The target is a DUF7344 domain-containing protein from Halomarina.

Target sequence: MSSQIAASSVFAESSTPSSELVGRVLSDARRRALLRVLDGRTHVLELDRVAELVVAEELDGDWSRFDEERFDCVLVSLYREHLPLLDEAGFVDLDRTENGVFVHPDADLLDRVL

Starting minibinder sequence: QDRVRRLREIAHRIILENGEFARYPRYDDGDLRYFIYRFAKEHGIRFTDEEIEILVLLIRRLIRRRARR

Structure prediction before any mutation:
């Protein structure tokens, strides 16, 4: 009885993220903005560029509210919290190199979920 | 958050206190950590590993902004 339940949970670890993990990704407004800016992209992006796109998305065309401190807060939050969760769920491959941080979107998974 | 604001201020001071700003776009993360460690030693500050990672990001970002201007 209990061994069959355990065997079922092993298959949930395939390349498709669990609905619970997807729900965690979608639970935050910044993560939703991040997914929107990555949707349809197939090329690698530097972290700074991802942060620029997210800030642009959050400003919704009102560039009078832009400031460098806000940009840096977004940058840090993407690095510490949001991109690692997207990486865990398979939406991106987060590549931390000695010359910067790079984001590789998984366009197929993004298209299937969004 | 207050932590990001504090680390931003420190990143600006590290850039200001180093006379080689024109060369920073050529430095890797190890080079940036060296400047962070030197600053910490000189000012009697101890950073956590996470704070050092954030400082590397902020310093690299600030160097790139200066290079664009």
């Amino acid at each position: 009885m209990s061994s069959q339940i355990a065997a079922s949970s092993v298959f949930a670890e395939s390349s498709t993220p669990s609905s619970e993990l997807v729900g965690r990704v979608l639970s935050d407004a910044r993560r939703r903005a991040l997914l929107r800016v990555l949707d349809g992209r197939t090329h690698v992006l530097e972290l700074d560029r991802v942060a620029e796109l997210v800030v642009a998305e959050e400003l919704d065309g009102d560039w009078s509210r832009f400031d460098e401190e806000r940009f840096d807060c977004v940058l840090v939050s993407l690095y510490r919290e949001h991109l690692p969760l997207l990486d865990e769920a398979g939406f991106v491959d987060l590549d931390r190199t000695e010359n910067g941080v790079f984001v590789h979107p998984d366009a197929d998974l993004l298209d299937r979920v969004l | 958050q207050d932590r990001v604001r504090r680390l931003r201020e420190i990143a600006h001071r590290i850039i200001l206190e180093n006379g080689e700003f024109a060369r920073y776009p050529r430095y890797d993360d190890g080079d940036l950590r060296y400047f962070i460690y030197r600053f910490a030693k000189e000012h009697g500050i101890r950073f956590t590993d996470e704070e050092i990672e954030i400082l590397v990001l902020l310093i690299r970002r600030l160097i790139r902004r200066r290079a664009r201007r």

Every structure and binding outcome described here is a computational prediction, not a measurement.

Q: I'm tempted to drop R65Y from the panel. Would that mean missing a better binder?

A: No, it is predicted to bind about as well as the starting design, which remains the reference. The binder's Arg65, in helix 4, rests against target Glu68 and forms a salt bridge with it, whereas the uncharged tyrosine only grazes that residue. Binder Arg60 also trades a hydrogen bond to the backbone of target Glu98 for contact with Gly100. The salt bridge at position 65 seems dispensable here.

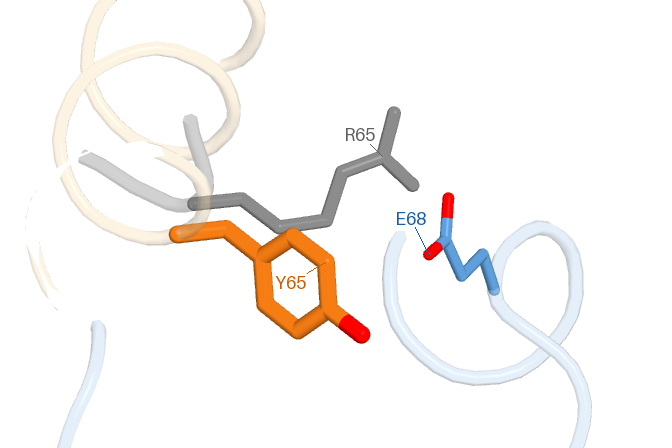
R65Y is shown beside target Glu68, with the old side chain in gray, the new one in orange and the target in blue. Each close-up shows one of several predicted models, with close polar atoms joined by dashes; the text counts only contacts that most of the models share.

Q: Is R8Y affinity-enhancing, affinity-reducing or affinity-neutral?

A: Strongly affinity-reducing, by prediction. The binder's Arg8, in helix 1, lies against target Glu69 and Asp72 and forms a salt bridge with the latter. With tyrosine there, no reliable bound arrangement emerges. A neutral aromatic ring is probably a poor replacement for arginine on this acidic patch.

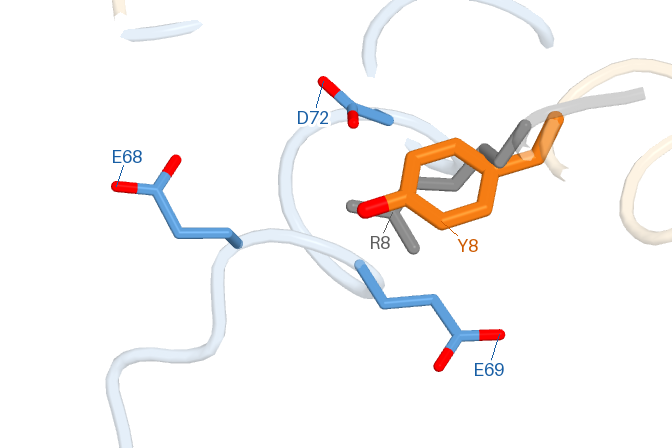
R8Y is shown with target Glu68, Glu69 and Asp72.

Q: Is L57V+R64K likely to make the binder stickier toward the target?

A: Yes, it is predicted to be stickier, and it becomes the reference. In binder helix 4, Leu57 touches target Leu47 and Tyr79; the shorter, branched valine keeps both and adds Leu75. Binder Lys64 preserves arginine's salt bridges to target Glu46 and Asp48, and binder Arg60 picks up target Gly100. Valine may fit the hydrophobic patch more snugly, but the two substitutions arrive together, so neither can take the credit alone.

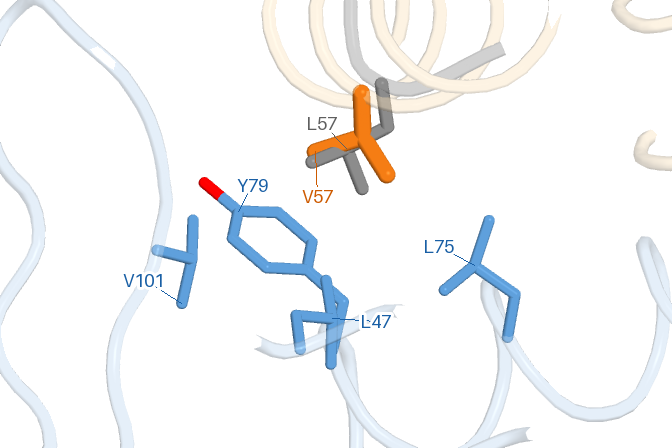
L57V is shown with target Leu47, Leu75, Tyr79 and Val101.

Q: Would leaving out R8K mean missing a better binder?

A: No, drop it; predicted binding declines steeply. Lysine keeps the positive charge that binder Arg8 brings to target Glu69 and Asp72, yet the variant cannot be placed on the target with confidence. Charge alone is apparently insufficient. Arginine's longer reach and its flat guanidinium group, which can donate several hydrogen bonds, may be what this site needs.

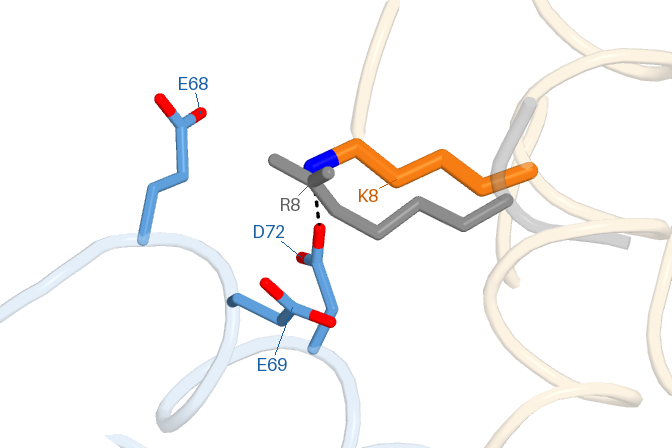
R8K is shown with target Glu68, Glu69 and Asp72.

Q: How would you categorise R60M: affinity-enhancing, affinity-reducing or affinity-neutral?

A: Affinity-reducing, by a wide computed margin. From helix 4, binder Arg60 reaches a target loop, hydrogen bonding to the backbone of Glu98 and leaning on Asn99 and Gly100. The methionine variant yields no trustworthy complex. Its side chain is long and flexible but cannot donate a hydrogen bond, which plausibly costs the binder its hold on the loop.

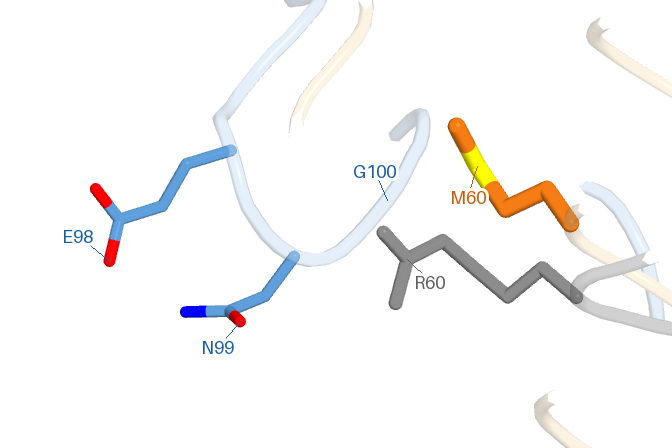
R60M is shown with target Glu98, Asn99 and Gly100.

Q: Is E53L+R68L likely to make the binder stickier?

A: No, it is expected to be far less sticky. In binder helix 4, Glu53 sits against target Tyr79 and hydrogen bonds to it, while binder Arg68 forms a salt bridge with target Glu52. Leucine can make neither polar interaction, and the binder's placement becomes uncertain. This variant alone cannot tell us which loss matters more.

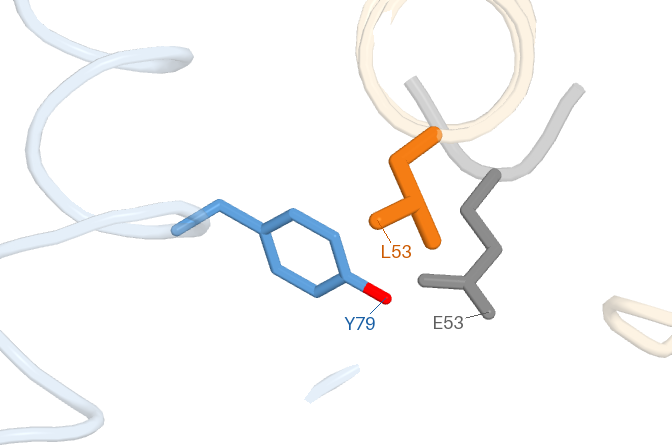
E53L is shown with target Tyr79.

Q: Suppose I drop R8I+K64M from the panel. Do I miss a better binder?

A: No, drop it; modelled binding falls sharply. Binder Ile8 touches target Asp72 and Cys73, but lacks arginine's salt bridge to Asp72 and its contact with Glu69. Binder Met64 finds no lasting partner, where lysine pairs with target Glu46 and Asp48, and binder Val4 loses target Cys73. Removing positive charge opposite two acidic patches is a likely cause, though each substitution's share is unknown.

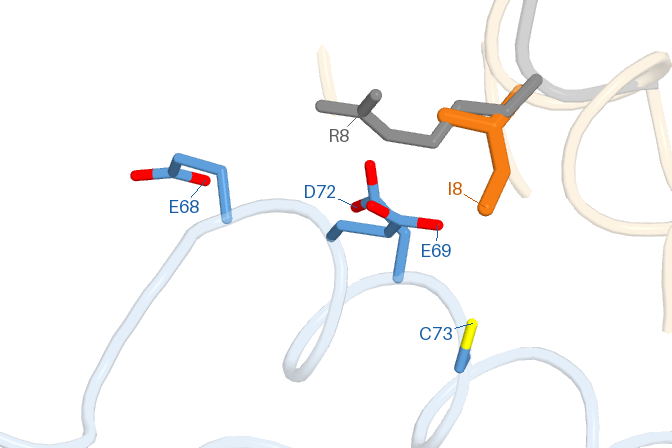
R8I is shown with target Glu68, Glu69, Asp72 and Cys73.

Q: Does E53W count as affinity-enhancing, affinity-reducing or affinity-neutral?

A: It is predicted to be severely affinity-reducing. Binder Glu53, with its hydrogen bond to target Tyr79, is now the only residue changed, and that is enough to leave no convincing bound structure. A carboxylate is a good acceptor for a tyrosine hydroxyl. Neither tryptophan nor the earlier leucine can play that part, which suggests that the polar contact matters more here than added hydrophobic surface.

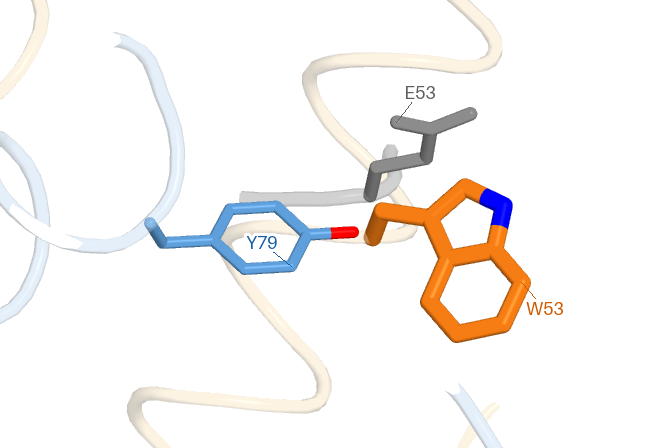
E53W is shown with target Tyr79.

Q: Should we expect Q1D+R33F to make the binder stickier?

A: No, the prediction is that it is much less sticky. Binder Gln1, at the N-terminus, only brushes target Arg80, and binder Arg33, in helix 3, only brushes target Glu98. Neither replacement holds a steady contact. Binder Asp29 is also relieved of a like-charge approach to Glu98, which should if anything help. The contacts do not explain this result.

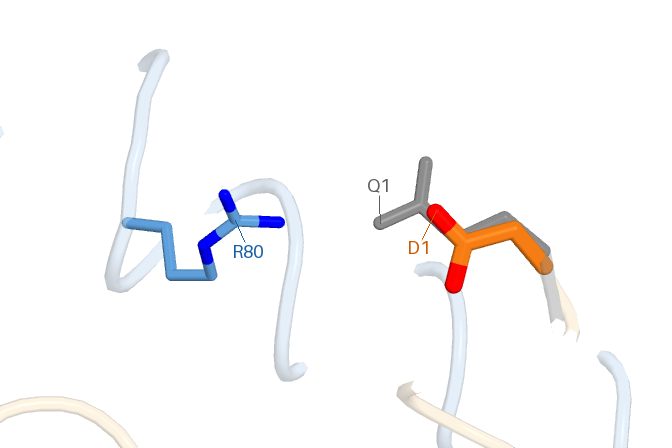
Q1D is shown with target Arg80.

Q: I'm tempted to skip R8L. Would I be passing over a better binder?

A: No, skip it; computed binding is far weaker. Leucine offers hydrophobic bulk where binder Arg8 meets target Glu69 and pairs with Asp72, and no dependable complex results. With tyrosine, lysine and leucine each failing as a single substitution, the position appears to need arginine's shape and charge together.

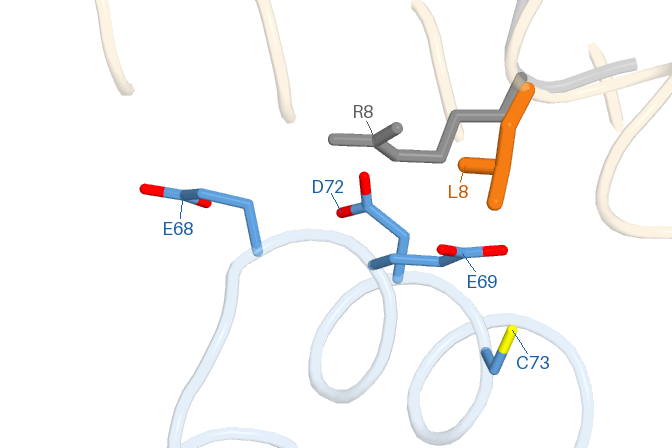
R8L is shown with target Glu68, Glu69, Asp72 and Cys73.

Q: Is R3F affinity-enhancing, affinity-reducing or affinity-neutral?

A: Affinity-enhancing, by prediction, so R3F joins L57V+R64K in the reference. In helix 1, binder Arg3 holds its positive charge close to that of target Arg80. Phenylalanine instead settles against Arg80, probably replacing repulsion with a favorable contact, since aromatic rings associate well with arginine. Elsewhere, binder Ile54 gains contact with target Tyr79, and the like-charge approach between binder Asp29 and target Glu98 disappears.

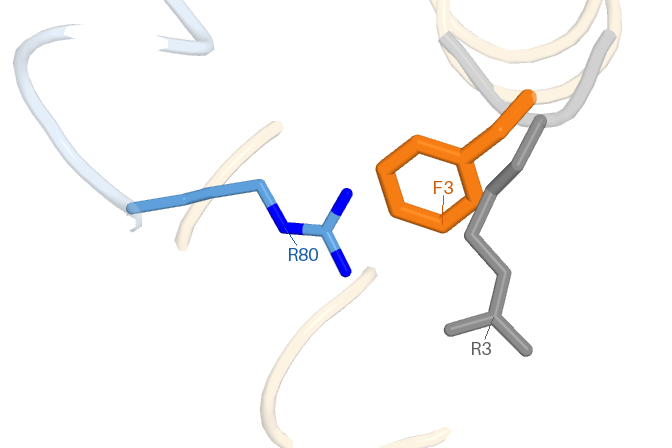
R3F is shown with target Arg80.

Q: Is D28G likely to make the binder stickier toward the target?

A: No, predicted stickiness is about unchanged, and the reference stands. Asp28, in a binder loop, lies against target Glu98 although both are negative. Glycine removes that charge but only skims target Glu98 and Asn99. The relief from repulsion and the loss of packing may cancel, or both may simply be small.

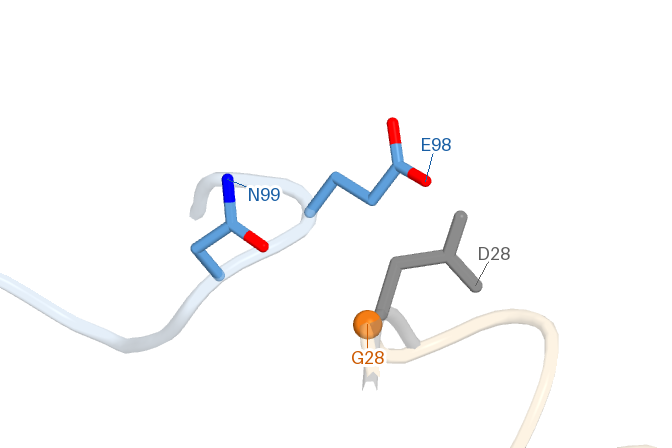
D28G is shown with target Glu98 and Asn99.

Q: If R60I comes off the panel, does a better binder go with it?

A: No, drop it; binding is expected to decline greatly. In this reference, binder Arg60 hydrogen bonds to the backbone of target Glu98 and Asn99 and rests on Asn99 and Gly100. The short, nonpolar isoleucine keeps no stable contact, and binder Asp28 also loses touch with Glu98. As with methionine, the likely problem is a lost anchor on the target loop.

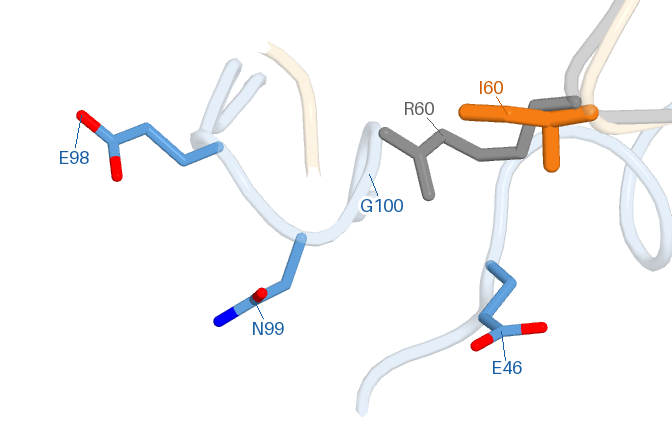
R60I is shown with target Glu46, Glu98, Asn99 and Gly100.

Q: How would you categorise R60K+K64R: affinity-enhancing, affinity-reducing or affinity-neutral?

A: Strongly affinity-reducing as modelled, although both charges are conserved. Binder Lys60 keeps the hydrogen bond to the backbone of target Asn99, but loses the one to Glu98 and the packing against Asn99 and Gly100. Binder Arg64 bridges to target Glu46 and Asp48 just as lysine does. Elsewhere, binder Glu53 loses its hydrogen bond to target Tyr79, while binder Val4 and Glu50 gain contact with target Asp72 and Arg80, respectively. The contacts point toward position 60, but this variant does not isolate it.

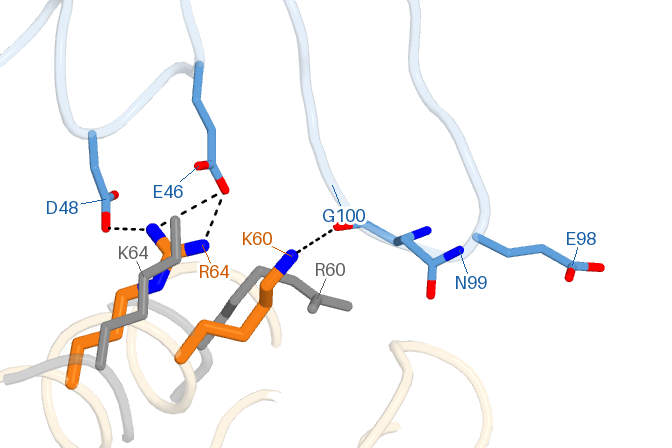
R60K+K64R is shown with target Glu46, Asp48, Glu98, Asn99 and Gly100.

Q: Is V4A+R61A likely to make the binder stickier?

A: Yes, it is predicted to be stickier, and both substitutions enter the reference. In helix 1, binder Ala4 keeps valine's contacts with target Cys73 and Val76. In helix 4, binder Arg61 lies on target Phe71 and Leu75, by now without the salt bridges to Glu68 and Asp72 seen in the starting design. Alanine there makes only glancing contact with target Asp48, Phe71 and Leu75. Meanwhile binder Phe3, Lys64 and Arg65 gain packing against target Val76, Asp48 and Phe71, respectively. Smaller side chains may let their neighbors settle closer, though the gain can only be assigned to the pair.

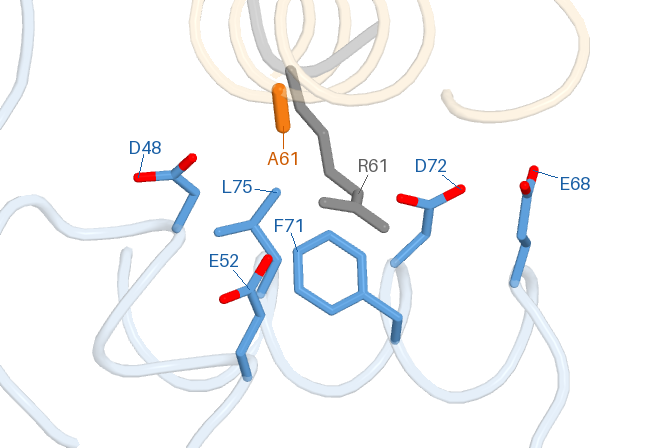
R61A is shown with target Asp48, Glu52, Glu68, Phe71, Asp72 and Leu75.

Q: Would dropping A4I+R68F mean missing a better binder?

A: No, its computed binding is about the same, so the reference is kept. Binder Ile4 touches target Cys73 and Val76 as alanine does, while binder Phe3 loses Val76. Binder Phe68 gives up arginine's salt bridge to target Glu52 and finds no consistent partner. Unless the substitutions offset each other, that bridge contributes little, which would fit E53L being the more damaging half of E53L+R68L.

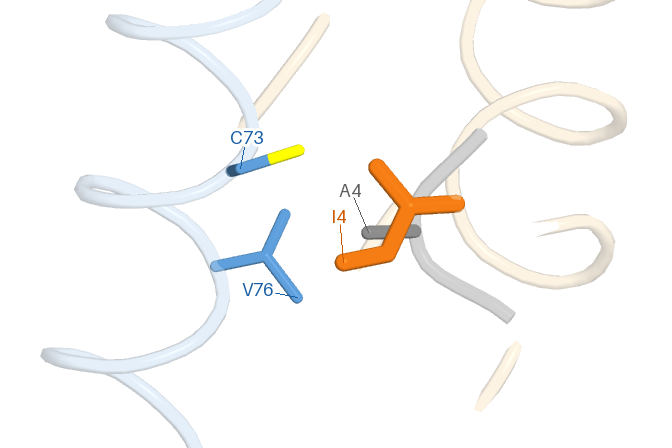
A4I is shown with target Cys73 and Val76.

Q: Is D28A+D29E affinity-enhancing, affinity-reducing or affinity-neutral?

A: Affinity-neutral, by prediction, and it is not carried forward. Binder Ala28 removes a negative charge near target Glu98 and only lightly touches Glu98 and Asn99. In helix 3, binder Glu29 retains aspartate's packing and backbone-to-backbone hydrogen bond with target Glu98. That bond does not involve the side chain, which may explain the tolerance.

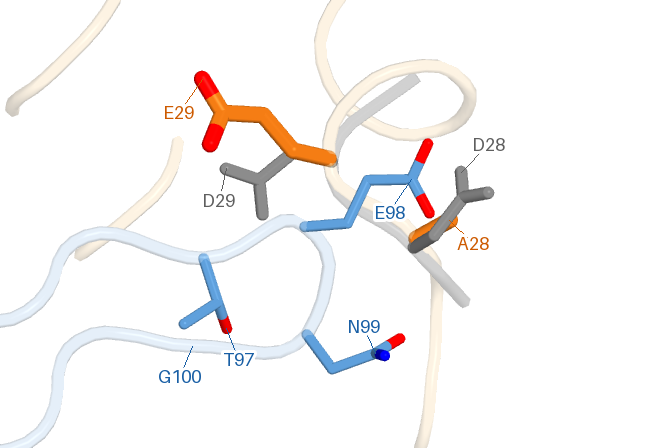
D28A+D29E is shown with target Thr97, Glu98, Asn99 and Gly100.

The best design overall carries R3F+V4A+L57V+R61A+R64K. It is predicted to bind far better than the starting design, and its interface is modelled with confidence.

Final sequence: QDFARRLREIAHRIILENGEFARYPRYDDGDLRYFIYRFAKEHGIRFTDEEIEILVVLIRALIKRRARR

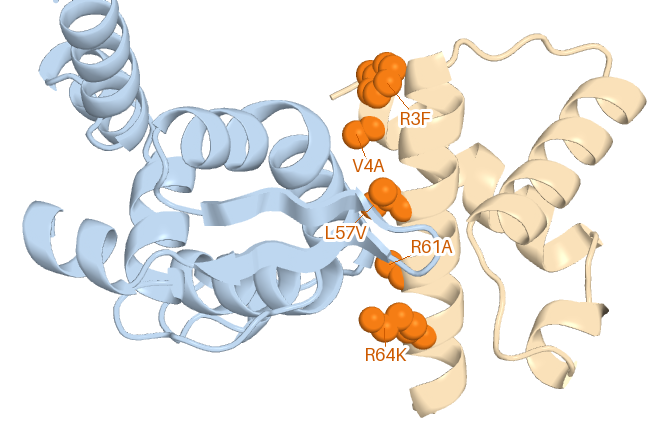
The final complex is shown with the target in pale blue, the binder in pale orange and the side chains that differ from the start as orange spheres.

Against this target, the predictions favor three polar anchors on the binder: Arg8 for target Asp72, Arg60 for the backbone of target Glu98 and Asn99, and Glu53 for target Tyr79. Every variant that alters one of them fares far worse, even when lysine stands in for arginine. A positive residue at binder position 64, facing target Glu46 and Asp48, also looks worth keeping, though it is never changed alone.

Between these anchors, binder Ala4, Ile54, Val57 and Leu58 cover the target's hydrophobic Leu47, Cys73, Leu75, Val76 and Tyr79. The predictions favor phenylalanine over arginine at binder position 3, beside target Arg80. They also favor compact side chains at binder positions 57 and 61, on the evidence of paired substitutions only. Binder positions 4, 28, 29, 65 and 68 appear more forgiving. What the predictions advise against is placing a positive charge at position 3, exchanging the polar anchors for hydrophobic residues, and assuming that lightly engaged positions such as 1 and 33 are free to change together.